# Designing a minibinder against a DUF892 protein

The target is a DUF892-containing protein from Fimbriimonas ginsengisoli.

Target sequence: METMQQLIEECVKDLYSVEKQLTKALPRLIKAAQHPRLKASLQTHLEETTAHVKRVEEAAKAMGFKPSGMLCKGMQGIIEECSEHLKEAKPGPVADAMIIGLAQKAEHYEICGYGTLLEYMKSAGMREGFDLLKENMAEEERCDQLLSQLAESEINRTASQVQPAEKPKGPRRASSSTKASSNGKPSSNGKAKSPRDKVSVR

Starting binder sequence: DDDEDKVIKEFGKLLYELLRAVRKRASEEEIEKAVKKIEKFAEKKGMLEDYLFLIKDKQALVERNLERDDD

Structure prediction before any mutation:
Amino acid sequence: METMQQLIEECVKDLYSVEKQLTKALPRLIKAAQHPRLKASLQTHLEETTAHVKRVEEAAKAMGFKPSGMLCKGMQGIIEECSEHLKEAKPGPVADAMIIGLAQKAEHYEICGYGTLLEYMKSAGMREGFDLLKENMAEEERCDQLLSQLAESEINRTASQVQPAEKPKGPRRASSSTKASSNGKPSSNGKAKSPRDKVSVR
Amino acid sequence: DDDEDKVIKEFGKLLYELLRAVRKRASEEEIEKAVKKIEKFAEKKGMLEDYLFLIKDKQALVERNLERDDD
Repeated sequence: METMQQLIEECVKDLYSVEKQLTKALPRLIKAAQHPRLKASLQTHLEETTAHVKRVEEAAKAMGFKPSGMLCKGMQGIIEECSEHLKEAKPGPVADAMIIGLAQKAEHYEICGYGTLLEYMKSAGMREGFDLLKENMAEEERCDQLLSQLAESEINRTASQVQPAEKPKGPRRASSSTKASSNGKPSSNGKAKSPRDKVSVR
Repeated sequence: DDDEDKVIKEFGKLLYELLRAVRKRASEEEIEKAVKKIEKFAEKKGMLEDYLFLIKDKQALVERNLERDDD
């Protein structure tokens, strides 16, 4: 690798692989999540990620190369770890907290990748595709902020109140363990046989 | 439940459309149209509080952008 253009091209191909891998992984996270706000956040992000694939294709076309041909092993490892954890997770608030952490790990990987790429492009004076890729990064940043808010104000509090005898998750420590405002009408029903009808879905 | 999955999918699509309109700095009329569409859907499906929770940061960002001189 001898030129900034070659480095930029490699970064674009890496991120293309990242986004394509995530479009395949996100549906599984959405299905595994229970909290409707988490499911909705992940579904919105799936729509964003689908658009990201297109924007990377458009950016690569504007730069004069195909975006395919690389496998990002970093994202592959993140998704593989996610799959392993999901196999062992029991549906519920603790699994939701875990899902947020896994999703945010992927998002921070992308934020780093896009931020690095955009600085390379800026230094090289490359404007073709820059705004498209910047838009992708902005959407990742917003998703990360939303997931942090959701974890801190809702999901981690609920998860911390479910059976403290179970082993705590790693760094999802009590940073969001304010007492849950579950004094309201908790929708949870302890009986597994209850109908899965939601009041809002009829 | 397949019906719940369909509601979540449609809600996520509508939320994405609203977020995209705000990011693109679409007209106030276009943004209001997107807001009304998702609010009506959320109200019908009992997700209005979830919607308000999920757009909380977006409202703050819109307000800050309207008050700032962009460079």

All structures and binding outcomes here come from computed models of the complex, not from measurements.

## Helices 1 and 3 of the binder

Once I8V is introduced, the binder becomes a tighter binder in the prediction. Ile8, on helix 1, packs against target Lys39, and the smaller valine touches both Lys39 and Gln43. The pose shifts: binder Tyr16 gains target Ala51 and a hydrogen bond to Glu139, while binder Gly12 loses its backbone hydrogen bond to target Thr44, and Phe53 leaves target Gln149. The benefit may come from this reseating. I8V enters the baseline, the best design so far.

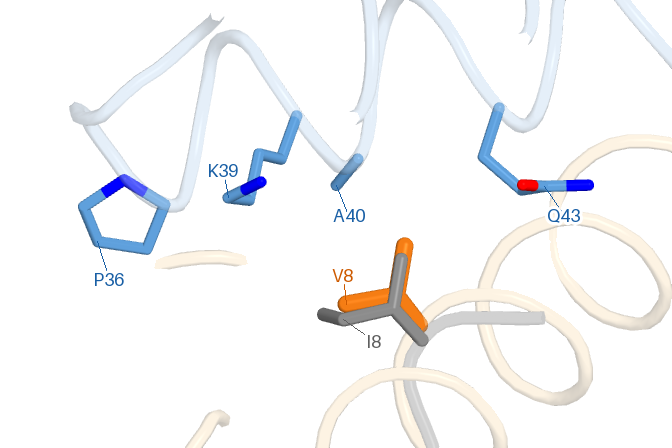
I8V near target Lys39 and Gln43, with the old side chain gray, the new one orange and target residues blue. These views use one predicted model apiece and draw its polar contacts as dashes; the description keeps to bonds found in a majority of the models.

According to the structural model, K56L sharply decreases binding to the target. Lys56, on helix 3, only grazes target Gln149, and the leucine mutant cannot be placed with confidence. So faint a contact does not explain the loss. Lys56 stays.

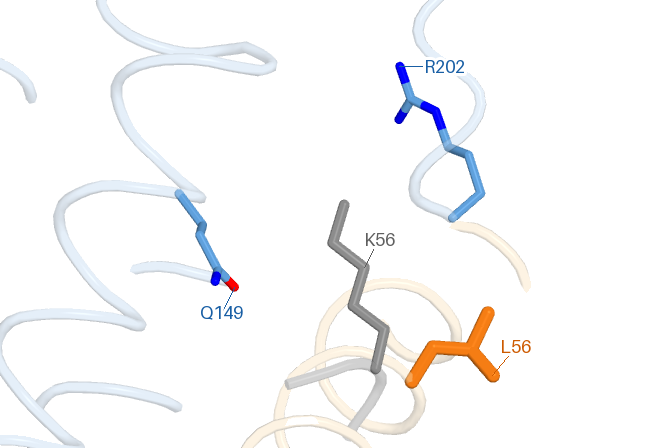
K56L with target Gln149 and Arg202.

A first look at K58N suggests that it helps predicted binding. Neither lysine nor asparagine holds a steady target contact from this helix 3 position, so the effect is presumably indirect, perhaps through the accompanying shift in pose. K58N joins the baseline.

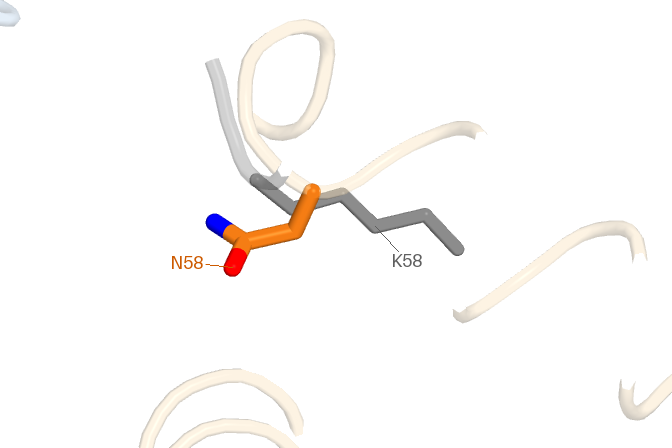
K58N, with no target residue near enough to draw.

For the binder carrying G12Y, predicted association is strongly disfavored relative to the baseline. Gly12, on helix 1, brushes target Gln43, Thr44 and Glu47, and tyrosine leaves the model without a reliable pose. Having no side chain, glycine lets helices approach closely, and a ring probably does not fit. Gly12 is retained.

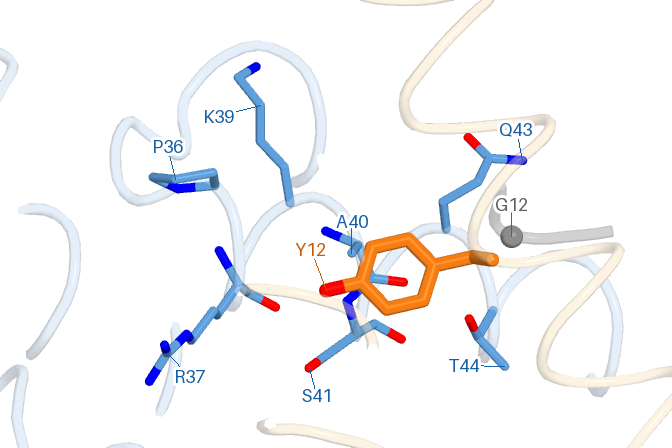
G12Y laid onto the earlier pose, with target residues including Ala40, Gln43 and Thr44.

## Helix 3 and target Arg37

The F53Y variant is predicted to be a much stronger binder than the baseline. Phe53 packs against target Arg37 and Leu150, whereas tyrosine, with its added hydroxyl, keeps only Arg37. Along the helix, binder Leu54 moves from target Leu146 to Arg37, Asn58 picks up Leu146, and Leu61 picks up Gln145. This repacking may matter more than the hydroxyl, which shows no hydrogen bond to the target. F53Y is carried forward.

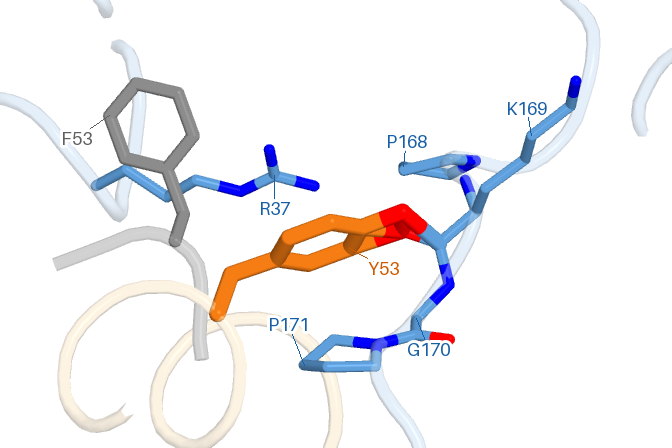
F53Y, with the old binder laid onto the new pose, near target Arg37 and Pro168 to Pro171.

With D50W introduced, the binder is expected to bind more weakly. Asp50 rests against target Pro36 and Arg37 and forms a salt bridge with the arginine. Tryptophan keeps the packing but cannot pair charges. The pose also shifts, returning binder Leu54 from target Arg37 to Leu146. The lost salt bridge is a plausible cause, and Asp50 stays.

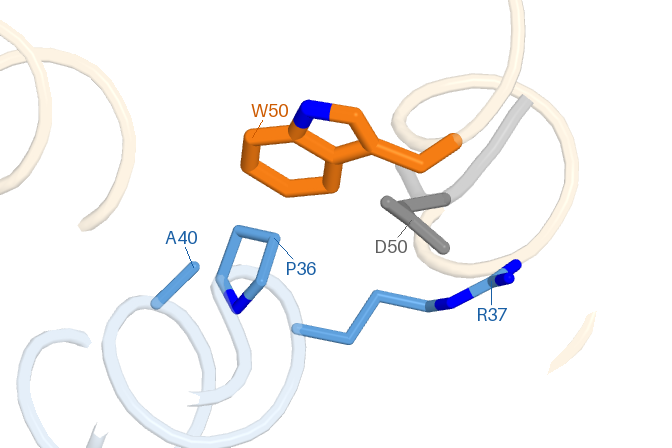
D50W beside target Pro36, Arg37 and Ala40.

## The far end of helix 3

In the structural model, L61I increases binding to the target. Leu61 lies against target Gln145, Leu146 and Gln149, and isoleucine keeps these while adding Arg142. The two side chains are equal in size, so branching nearer the backbone probably gives a better fit. L61I enters the baseline.

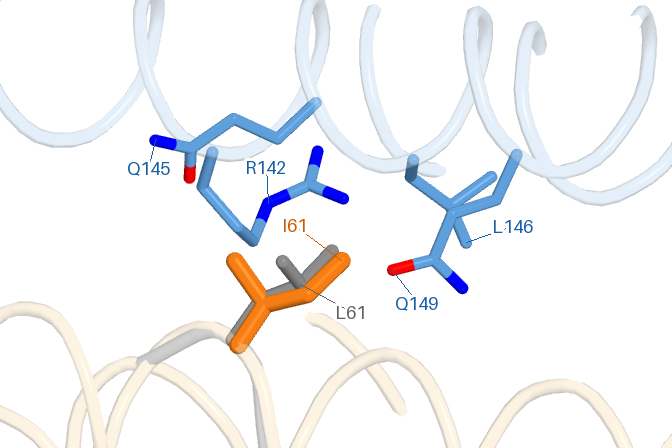
L61I against target Arg142, Gln145, Leu146 and Gln149.

## Positions off the contact surface

At first pass, E39R seems to hurt predicted binding badly. Binder Glu39 sits on helix 2, and neither it nor arginine touches the target steadily. The charge reversal might disturb the binder's own fold, but the contacts offer no explanation. Glu39 is kept.

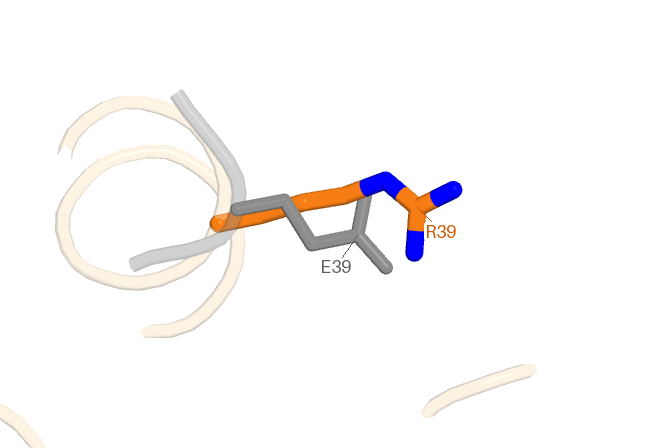
E39R, with no target residue within drawing range.

For the binder carrying I55V, modelled association is on par with the baseline. This helix 3 position has no lasting target contact with either residue, which fits the tolerance for a shorter side chain. The baseline keeps Ile55.

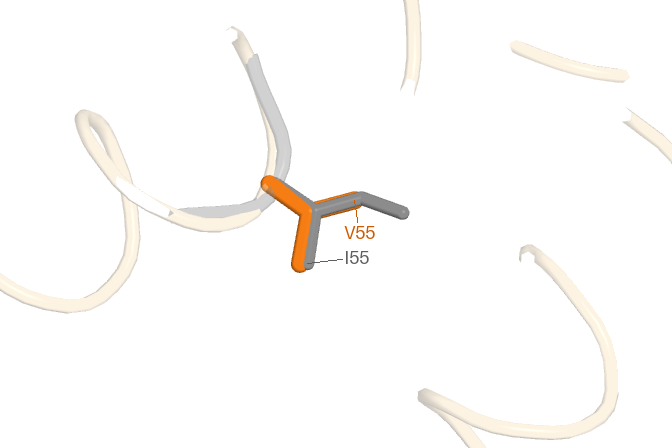
I55V, with no target residue close enough to show.

## The middle of helix 1

The L15Q variant is about equal to the baseline in predicted binding. Leucine and the polar glutamine both pack against target Thr44, so this contact apparently need not be hydrophobic. A new salt bridge between binder Glu49 and target Arg37 brings no net gain. Leu15 remains.

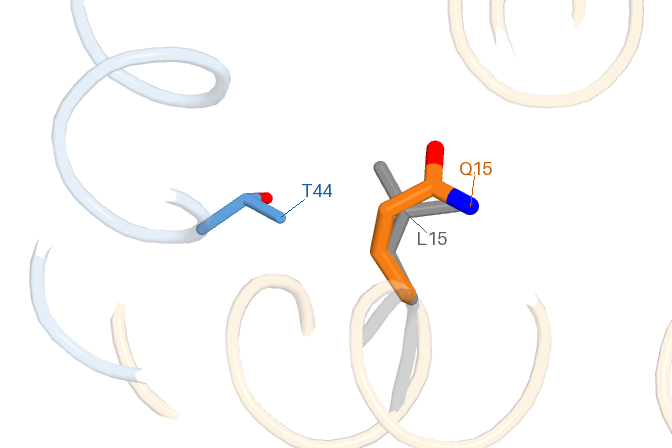
L15Q next to target Thr44.

Once Y16A is introduced, the binder is computed to be neither tighter nor weaker. Tyr16 covers target Glu47, Glu48, Ala51 and Glu139, and hydrogen-bonds to Arg55 and Glu139. Alanine merely skims Thr44, Glu47 and Glu48. An extensive contact can thus be dispensable, perhaps because covering charged groups costs about as much as it returns. Tyr16 stays in the baseline.

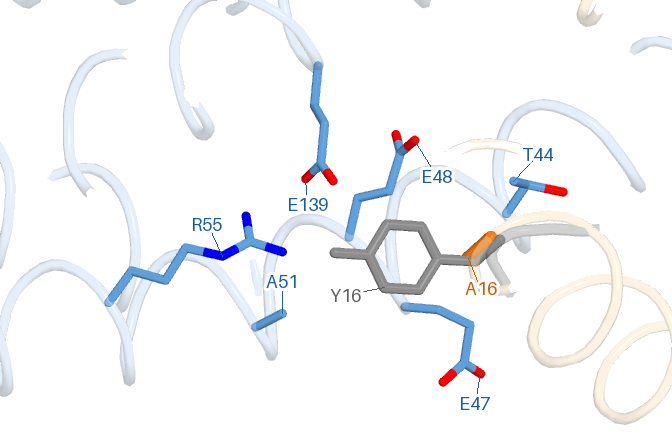
Y16A with target residues including Glu47, Glu48, Arg55 and Glu139.

## Along the target-facing side of helix 3

According to the model, R64Q leaves binding essentially unaffected. Arg64 makes only glancing contact with target Gln149, and glutamine has no steady partner, so there seems little to lose. The mutation is not kept.

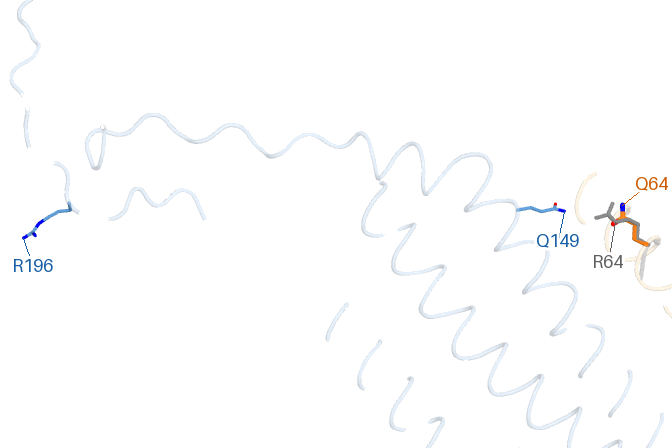
R64Q with target Gln149 and Arg196.

On a quick look, Y53F seems neutral for predicted binding. Phenylalanine keeps target Arg37 and regains Leu150. This reverses a mutation that earlier gave a large gain, but the binder now also carries Ile61. The value of tyrosine may depend on that context, and its hydroxyl cannot be called essential. Tyr53 is retained.

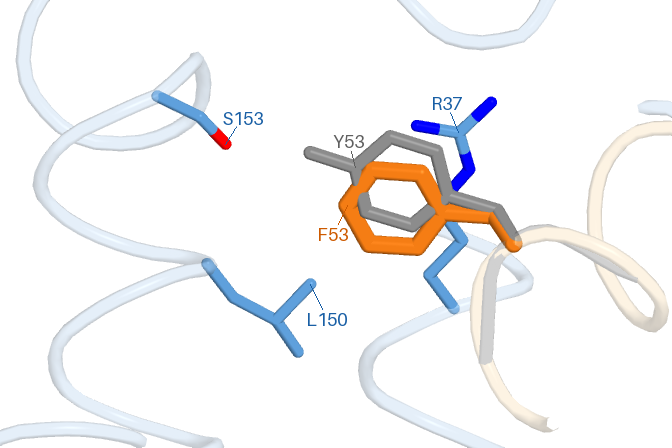
Y53F, with the old binder laid onto the new pose, near target Arg37, Leu150 and Ser153.

For the binder carrying I61W, computed association is heavily disfavored relative to the baseline. Tryptophan keeps target Arg142 and Gln145 and reaches Glu141, but gives up isoleucine's contacts with Leu146 and Gln149. Binder Asp50 loses target Pro36, Asn58 loses Leu146, and Leu54 trades Arg37 for Leu146. The ring is probably too bulky and unsettles packing along the helix. Ile61 stays.

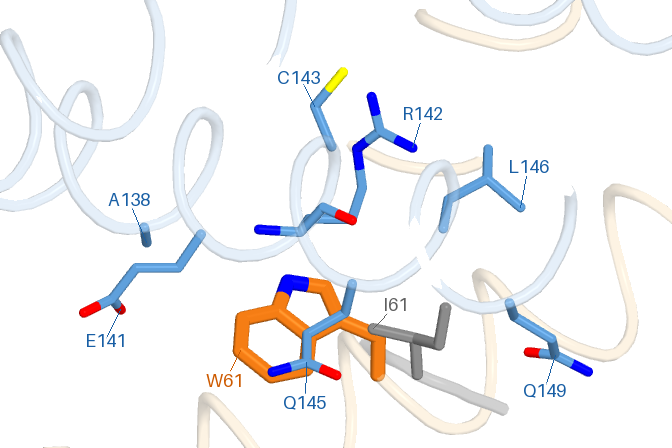
I61W among target residues including Glu141, Arg142, Gln145 and Leu146.

## Helix 1 and the charged patch around target Arg55

The Y16F variant is predicted to bind much like the baseline. Phenylalanine still lies on target Glu47, Glu48 and Ala51, but without the hydroxyl it loses the Arg55 hydrogen bond and all contact with Glu139. As with alanine, these interactions appear to add little overall. The baseline is unchanged.

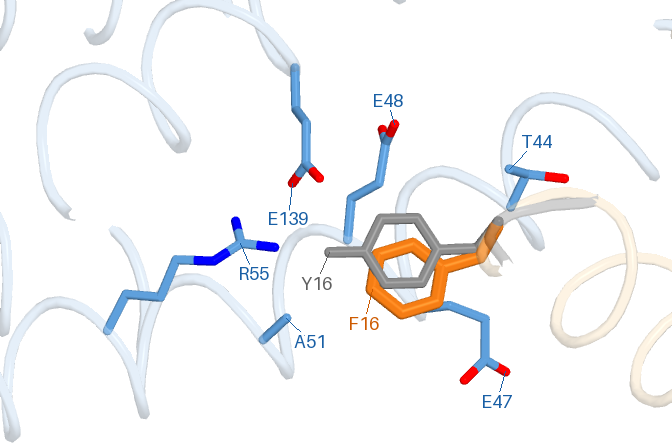
Y16F with target residues including Glu47, Ala51, Arg55 and Glu139.

With R20Q in place, the binder is expected to be neither tighter nor weaker. Arg20 forms a salt bridge with target Glu135 but also sits near the like-charged Arg55. Neutral glutamine only brushes Arg55, Glu135 and Glu139. Losing an attraction and a repulsion together may cancel out. Arg20 stays.

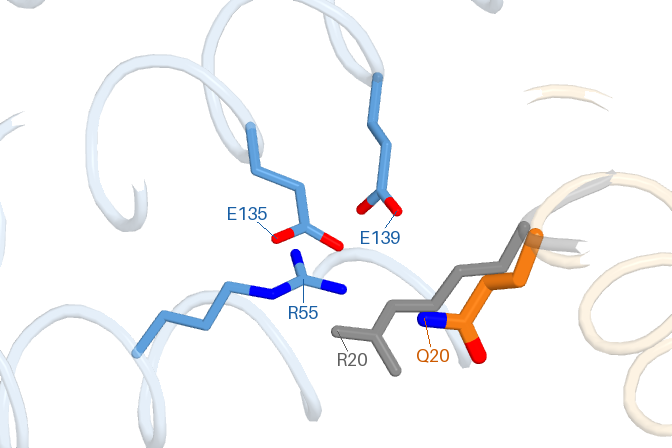
R20Q near target Arg55, Glu135 and Glu139.

## The complete interface

The best design carries I8V/F53Y/K58N/L61I. It has a confidently modelled interface and is predicted to bind far better than the starting binder.

Final binder sequence: DDDEDKVVKEFGKLLYELLRAVRKRASEEEIEKAVKKIEKFAEKKGMLEDYLYLIKDNQAIVERNLERDDD

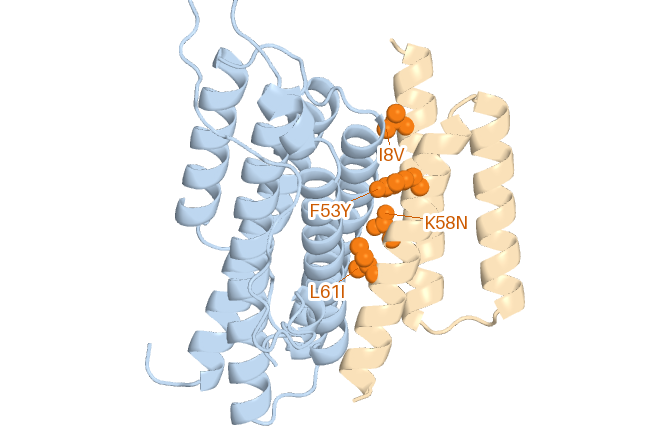
The final complex, with the target pale blue, the binder pale orange and side chains that differ from the start as orange spheres.

The predictions favor a binder that lays helices 1 and 3 closely against the target's helices. On helix 1, they prefer valine to isoleucine at position 8, beside target Lys39 and Gln43, and glycine to tyrosine at 12. Positions 15, 16 and 20 tolerate the substitutions tried. Binder Arg23 and Lys24 form salt bridges in the acidic patch of target Glu135 and Glu139, though their contribution is untested.

On helix 3, the models favor aspartate at 50 to pair with target Arg37, and an aromatic ring at 53, either tyrosine or phenylalanine in the final context, to pack against it. They prefer asparagine to lysine at 58, and in the final complex Asn58 hydrogen-bonds to target Arg142 and touches Leu146. Position 61 does best with a compact, branched isoleucine against target Arg142, Gln145, Leu146 and Gln149.

The predictions argue against large rings at binder positions 12, 50 and 61. They also argue against K56L and E39R, even though Lys56 and Glu39 have little or no contact with the target.